# Side chains and backbone at a dehydratase domain interface

A histidine, able both to hydrogen-bond and to offer a flat ring to its neighbors, sits on a strand of our target, a FAS1-like dehydratase domain-containing protein from Myxococcales. That strand, a largely hydrophobic helical patch and nearby loops form the site for a 93-residue minibinder.

Target sequence: MLDRGLIGRRSEPVWNEVENGAIRRFAAALGIGDPVHHDENHAKAAGHRGLLAPATFPITLRGSLDLERALGLEDRGLVHADQSLELFRPICAGDRIEVIEVIADVAERPGTGGPVDVVVVEDEGRDDQGHLVYRARRTLIVRPPLREA

Starting binder: GATVTHDEDTNTFTVVPDYDEADVDPSLYLLDEDGRPDPGSRGAYADVSIDDLRRMLLAVNEAVVAAEERGPRTIRPLGFIENFAALVEERRR

Here is the predicted structure of the unmutated complex.
């Protein structure tokens, strides 16, 4: 049902400016108390350019890909089945990261309840010199239609 | 809870939540190449609470710090992590 011709579709780039507040809120929400994520002077004394983002911070970075629109999913949603992150270097406050998302695969996979449509998206985050900062791979499943209760 | 494993050869951290099979809809699992339910697809079929997502993210961050690895690191969090990130950023959508 999904159009395999969408494989290779690439989003417009989105620049993300990594802010102190975003790092602090993310660390606080997770309960991470290490001062490198909260106190800029401590982070710099530890050798970082500014507040250090926790390792999973890239999940907060924004891209522009509208998967539901691109795939023509009327009232069917997407559920994240798997996600991976490759971290090539630490992210700190003050970094600028360009995010580009690509539809890497569109496939029908066998499931326990029958065939299921699966979409794989790859994200690349690059700094303003073009060097990779992180790469992500998201595997998403098209949710079965919901029935009114 | 969650179990985090670290494959030192690939520098990959895999997060697997401790799930109750009663919370999983078995009709929605993806199958692996042997025709068995693929545990890696479990997040698509389970309701994971925000607190569970928080614990999973905390566990992987702690494992990364404890490993003290240099160079690229791979983290495989299970689904719904973007929902937690959106809540943390207080996104209005």
């Amino acid at each position: 049902m999904l159009d395999r011709g969408l494989i290779g579709r690439r989003s417009e780039p989105v620049w993300n400016e990594v802010e102190n507040g975003a790092i602090r809120r993310f660390a606080a929400a997770l309960g991470i108390g290490d001062p490198v994520h909260h106190d800029e002077n401590h982070a710099k004394a530890a050798g970082h350019r500014g507040l250090l983002a926790p390792a999973t911070f890239p999940i907060t970075l924004r891209g522009s890909l509208d998967l539901e629109r691109a795939l023509g999913l009327e009232d069917r949603g997407l559920v994240h089945a798997d996600q991976s992150l490759e971290l090539f270097r630490p992210i700190c406050a003050g970094d600028r990261i360009e995010v580009i998302e690509v539809i890497a695969d569109v496939a029908e996979r066998p499931g326990t309840g029958g065939p299921v449509d699966v979409v794989v998206v790859e994200d690349e985050g690059r700094d303003d010199q073009g060097h990779l900062v992180y790469r992500a791979r998201r595997t998403l499943i098209v949710r079965p239609p919901l029935r009114e209760a | 809870g969650a179990t985090v494993t670290h494959d030192e050869d690939t520098n990959t951290f895999t997060v697997v939540p401790d799930y109750d099979e009663a919370d999983v809809d078995p009709s929605l699992y993806l199958l692996d190449e042997d025709g068995r339910p693929d545990p890696g697809s479990r997040g698509a079929y389970a309701d994971v609470s925000i607190d569970d997502l928080r614990r999973m993210l905390l566990a992987v961050n702690e494992a990364v710090v404890a490993a003290e690895e240099r160079g690229p690191r791979t983290i495989r969090p299970l689904g719904f992590i973007e929902n937690f990130a959106a809540l943390v950023e207080e996104r209005r959508r």

Nothing here has been assayed: all structures and effects on binding are computed predictions. Each variant is built on the running best and replaces it only if it ranks higher.

## 1. p.Leu57Met

Is the binder improved by p.Leu57Met? It appears not; predicted binding is about the same. In the binder's second helix, leucine rests against target Leu30, Thr56 and Ile59. Methionine loses Ile59 but keeps the others, and is probably hydrophobic enough to do the same job. Leucine stays.

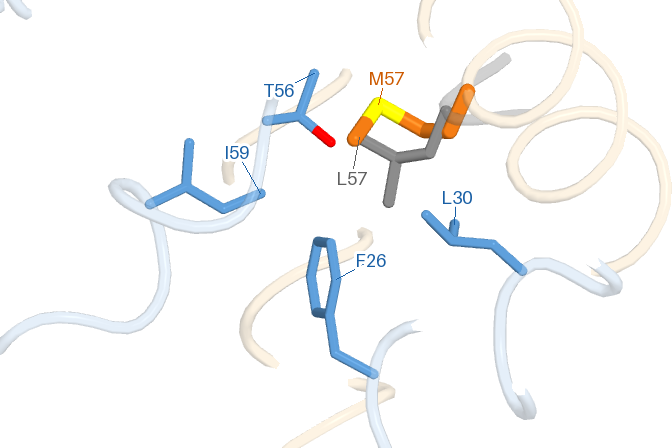
p.Leu57Met, with the old side chain gray, the new one orange, and target Phe26, Leu30, Thr56 and Ile59 blue. These views use one predicted model apiece and draw its polar contacts as dashes; the description keeps to bonds found in a majority of the models.

## 2. p.Pro77Leu

Does p.Pro77Leu make the binder less effective? No, it is predicted to be more effective. Proline, in the binder's third strand, only grazes the target, whereas leucine forms a backbone hydrogen bond with target Gln83. Neighboring binder Leu78 also settles against target Asp82.

Proline lacks an amide hydrogen and constrains the backbone, so removing it probably lets the strands pair better. The substitution is carried forward.

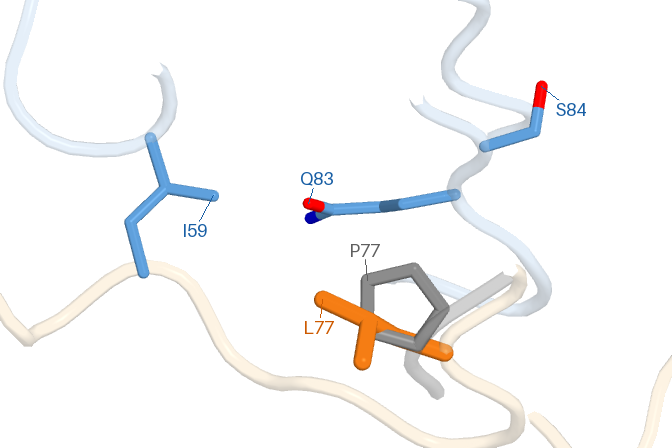
p.Pro77Leu beside target Ile59, Gln83 and Ser84.

## 3. p.Leu58Lys/p.Leu77Ser

Does the p.Leu58Lys/p.Leu77Ser variant bind less well than the running best? No, about as well in the model. Lysine in the second helix meets target Gly31, which leucine only brushes. Serine preserves the backbone bond to target Gln83, suggesting that binder position 77 depends more on its backbone than on a large side chain. Neither substitution is kept.

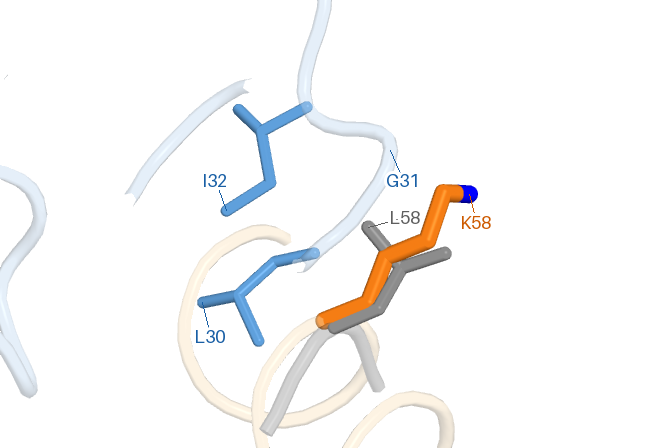
p.Leu58Lys near target Leu30, Gly31 and Ile32.

## 4. p.Gly79Ile/p.Arg92Val

Would a colleague be right to expect poorer binding from p.Gly79Ile/p.Arg92Val? No, predicted binding is comparable. Valine in the third helix removes a positive charge near target Arg62 and contacts target Phe26, while binder loop position 79 stays at the fringe. Elsewhere, binder Ile81 gains a backbone bond to target His80, but binder Leu78 and Phe80 lose contacts with the target strand. These changes may cancel, and the running best stands.

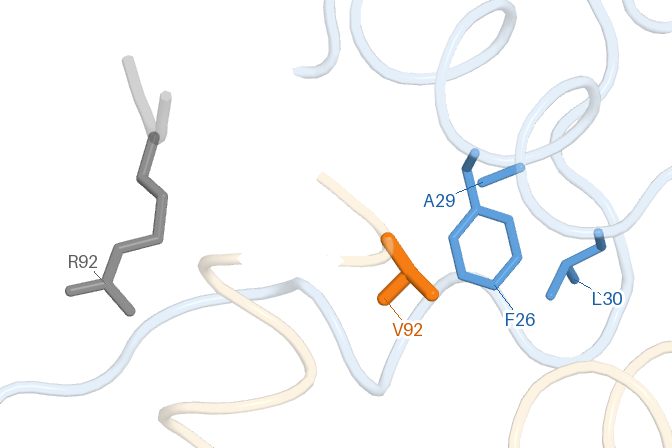
p.Arg92Val near target Phe26, Ala29 and Leu30, with the old binder overlaid on the new pose.

## 5. p.Phe80Thr/p.Glu82Val

Does p.Phe80Thr/p.Glu82Val retain, exceed or fall short of the running best's binding? It is predicted to retain it. In the loop after the binder's third strand, threonine gives up phenylalanine's contacts with target Ile59 and Gln83. Binder position 82 only skims target His80 either way. The aromatic ring seems to contribute little, and the pair is set aside.

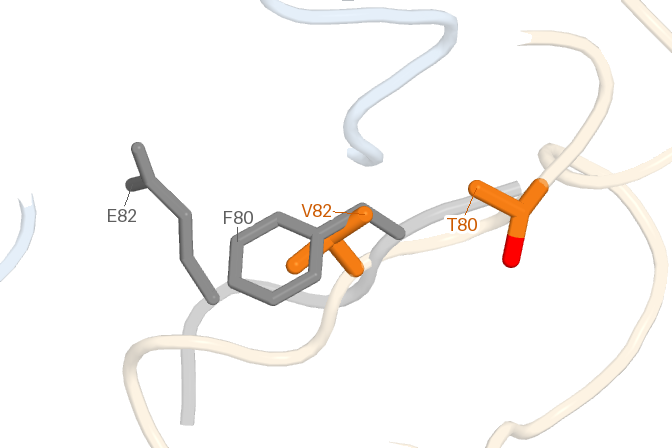
p.Phe80Thr/p.Glu82Val, with the old binder overlaid on the new pose and no target residue near enough to draw.

## 6. p.Leu28Ala/p.Asn61Leu

What is the net effect of p.Leu28Ala/p.Asn61Leu? A loss in predicted binding. From the binder's second helix, Asn61 hydrogen-bonds to the backbone of target Ala55 and Thr56 and to that threonine's side chain. Leucine lies against target Pro54 and Ala55, but its side chain cannot make such bonds.

Binder loop residue 28 has little contact before or after, so the lost amide is the likelier cause, though it is not tested alone. Both substitutions are dropped.

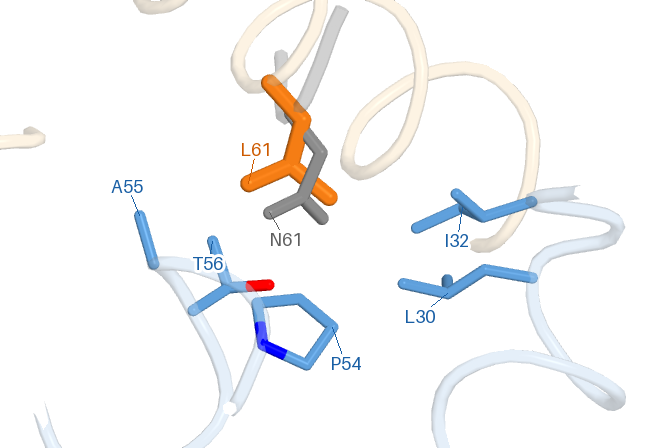
p.Asn61Leu among target Leu30, Ile32, Pro54, Ala55 and Thr56.

## 7. p.Leu30Asp/p.Phe84Leu

Is the binder improved by p.Leu30Asp/p.Phe84Leu? Apparently not; the prediction hardly moves. Binder Leu30 nestles against target Arg109, Val118 and Ile141, whereas aspartate hydrogen-bonds to target Thr112. In the third helix, the smaller Leu84 keeps target Ile59 but loses Thr60.

The pose shifts, and the binder loop sheds backbone bonds to target Pro110 and Thr112, while a bond to target His80 appears. The contacts do not readily explain why this costs so little. The variant is not kept.

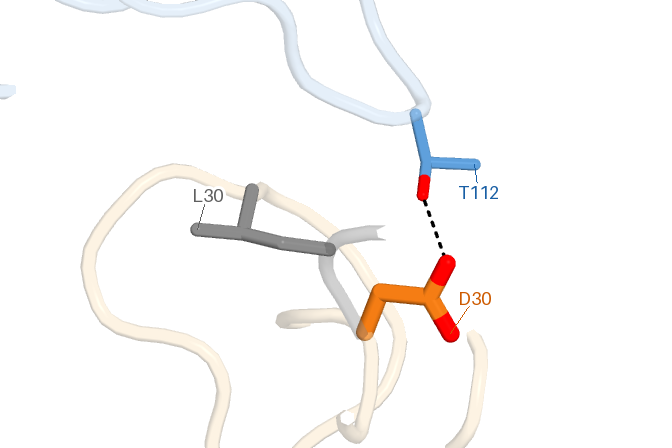
p.Leu30Asp beside target Thr112, with the old binder overlaid on the new pose.

## 8. p.Val65Arg/p.Ile81Gly

Does p.Val65Arg/p.Ile81Gly make the binder less effective? No, more effective, according to the model. Neither original residue has a stable target contact. Arginine reaches from the second helix to form a salt bridge with target Asp34 and lean on Leu52. Glycine makes a backbone bond with target His80, perhaps helped by a more flexible loop, and binder Phe84 joins it at that histidine.

Either substitution could be responsible, and both are carried forward.

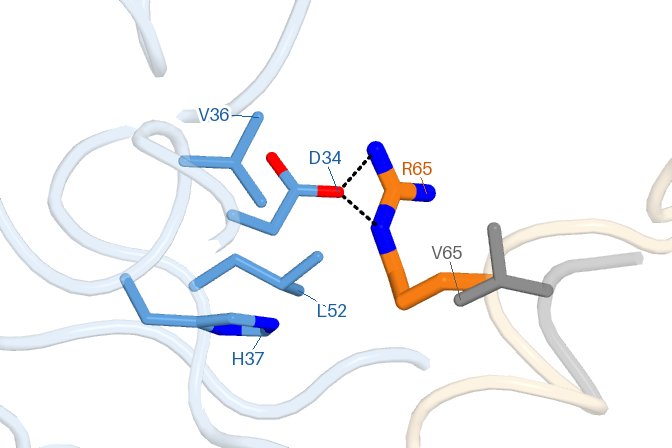
p.Val65Arg with target Asp34, Val36, His37 and Leu52.

## 9. p.Gly81Asn/p.Glu82Asp

Does p.Gly81Asn/p.Glu82Asp bind less well than the running best? No, it is expected to bind about as well. Asparagine loses the loop's backbone bond to target His80. The shorter aspartate trades glutamate's salt bridge with target Arg143 for a hydrogen bond to that same histidine, which may compensate. Binder Gly81 and Glu82 remain.

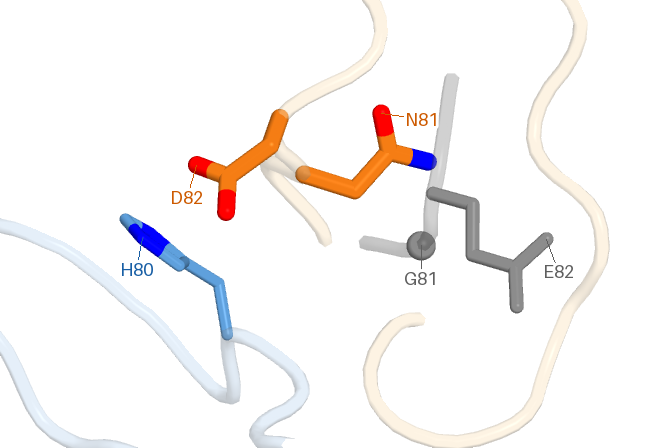
p.Gly81Asn/p.Glu82Asp beside target His80, with the old binder overlaid on the new pose.

## 10. p.Tyr29Val/p.Gly71Tyr

Is it true that p.Tyr29Val/p.Gly71Tyr binds more poorly than the running best? No, it is predicted to bind more strongly. At binder loop position 29, valine preserves tyrosine's packing and backbone bond with target Thr112. In another loop, Gly71 has no lasting contact, but tyrosine there spreads across target Leu87, Phe88, Arg89 and Pro90.

Covering this surface with a broad ring plausibly explains the gain, though the substitutions are not separated. Both join the running best.

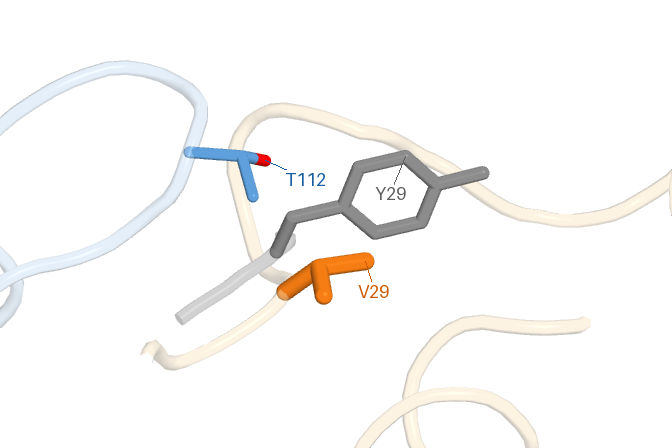
p.Tyr29Val next to target Thr112.

## 11. p.Arg73Met

Does p.Arg73Met retain, exceed or fall short of the running best's binding? In the model, it retains it. This third-strand position bonds to target Leu87 backbone to backbone with either residue, so the positive charge seems dispensable. Arginine stays.

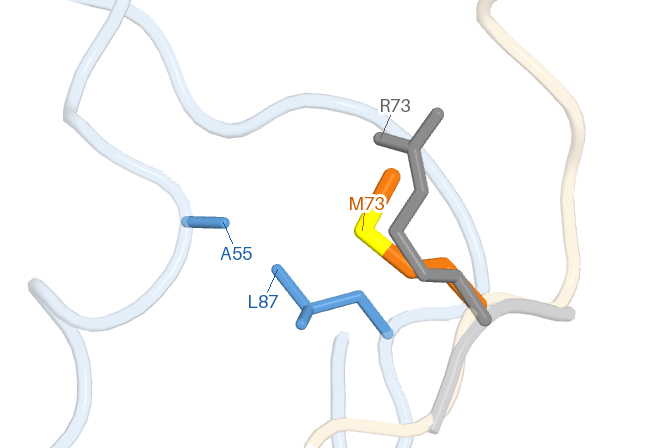
p.Arg73Met near target Ala55 and Leu87.

## 12. p.Phe80Leu

What is the net effect of p.Phe80Leu? A gain in predicted binding. Phenylalanine lies against target His80, Asp82 and Gln83. Leucine contacts target His80, Ala81 and Asp82, and adds a backbone bond with Ala81.

Leucine may fit in a way that draws the binder loop alongside the target strand. Smaller size alone seems insufficient, since threonine brings no gain in variant 5, albeit in a different background. Leucine is carried forward.

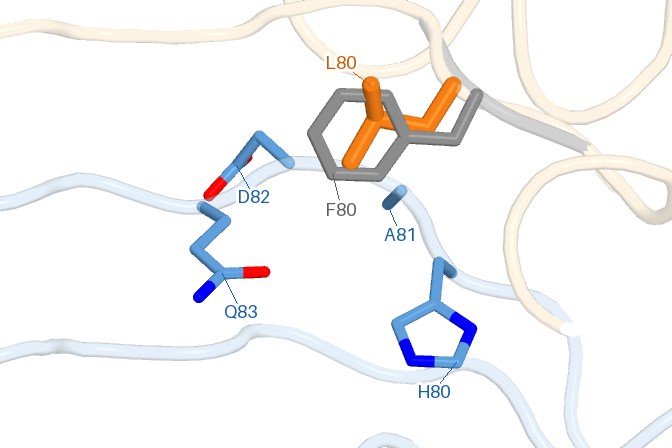
p.Phe80Leu along target His80, Ala81, Asp82 and Gln83.

## 13. p.Ala44Pro/p.Arg65Ala

Is the binder improved by p.Ala44Pro/p.Arg65Ala? It appears not; computed binding stays level. Proline in the first helix firms up a glancing contact with target Val79. Alanine gives up arginine's salt bridge to target Asp34 and its contacts with Val36 and Leu52. Either proline compensates or the arginine matters less than its contacts suggest. Neither substitution is adopted.

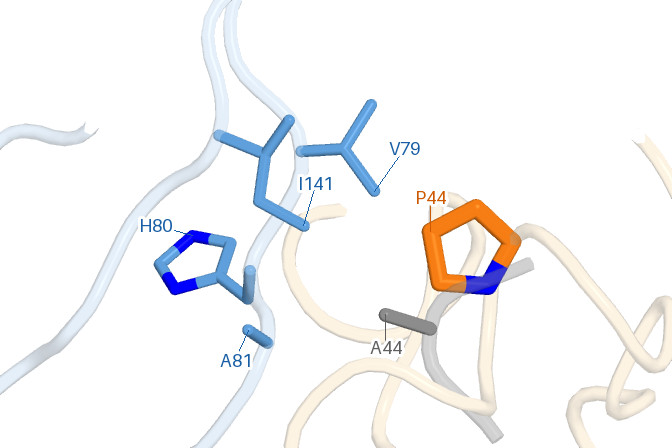
p.Ala44Pro near target Val79, His80, Ala81 and Ile141.

## 14. p.Ser27Tyr

Does p.Ser27Tyr make the binder less effective? No, it is predicted to be about equally effective. Serine in this binder loop is only loosely in touch with the target, while tyrosine rests on target Gly113. A glycine probably offers the ring little surface to bury. Serine stays.

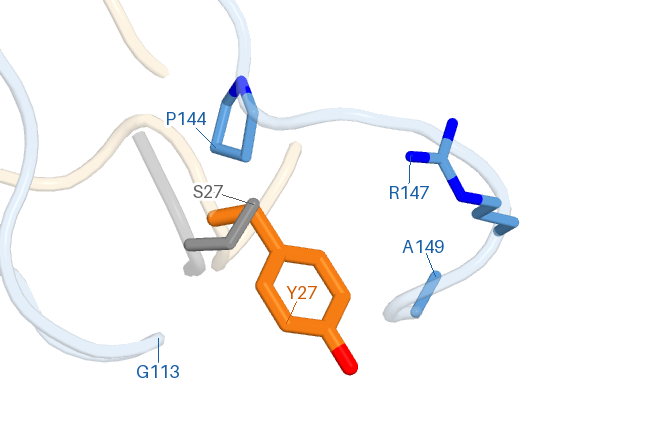
p.Ser27Tyr with target Gly113, Pro144, Arg147 and Ala149.

## 15. p.Asp25Glu/p.Glu82Lys

Does p.Asp25Glu/p.Glu82Lys bind less well than the running best? No, modelled binding is much the same. Either acid at binder loop position 25 scarcely reaches target Arg143. Lysine keeps glutamate's contact with target Val79 but loses its salt bridge to Arg143, suggesting that this bridge adds little. The pair is not kept.

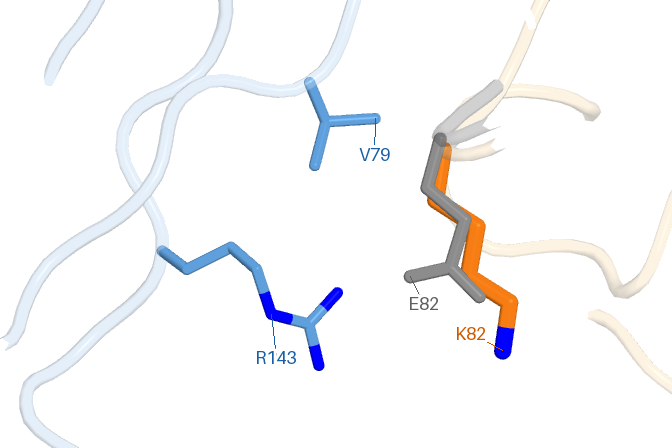
p.Glu82Lys beside target Val79 and Arg143.

## What this target wants

The best design overall is variant 12, carrying p.Tyr29Val/p.Val65Arg/p.Gly71Tyr/p.Pro77Leu/p.Phe80Leu/p.Ile81Gly. It ranks far above the start, and its interface is predicted with confidence.

Final binder: GATVTHDEDTNTFTVVPDYDEADVDPSLVLLDEDGRPDPGSRGAYADVSIDDLRRMLLAVNEAVRAAEERYPRTIRLLGLGENFAALVEERRR

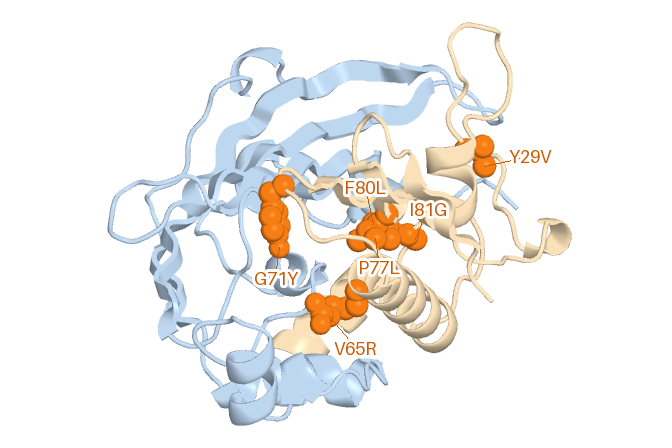
The final complex, with the target pale blue, the binder pale orange and side chains that differ from the start as orange spheres.

The predictions favor backbone pairing along target His80 to Leu87, carried by binder positions 73, 75, 77 and 79 to 81. Position 73 accepts arginine or methionine, position 77 accepts leucine or serine, and position 80 prefers leucine to phenylalanine.

Around that strand, the favored design places hydrophobic binder Leu57, Phe84 and Val88 against the target's helical patch, with Asn61 supplying hydrogen bonds. The binder loop from 26 to 31 holds target Pro110 to Gly113, largely through its backbone. An aromatic residue at binder position 71 looks useful, as does Arg65 together with Gly81, though their individual contributions are unresolved.

The predictions argue against proline at binder position 77 and probably against a nonpolar replacement for Asn61. They give little reason to rely on the salt bridges from binder positions 65 and 82, since variants lacking either one rank about the same.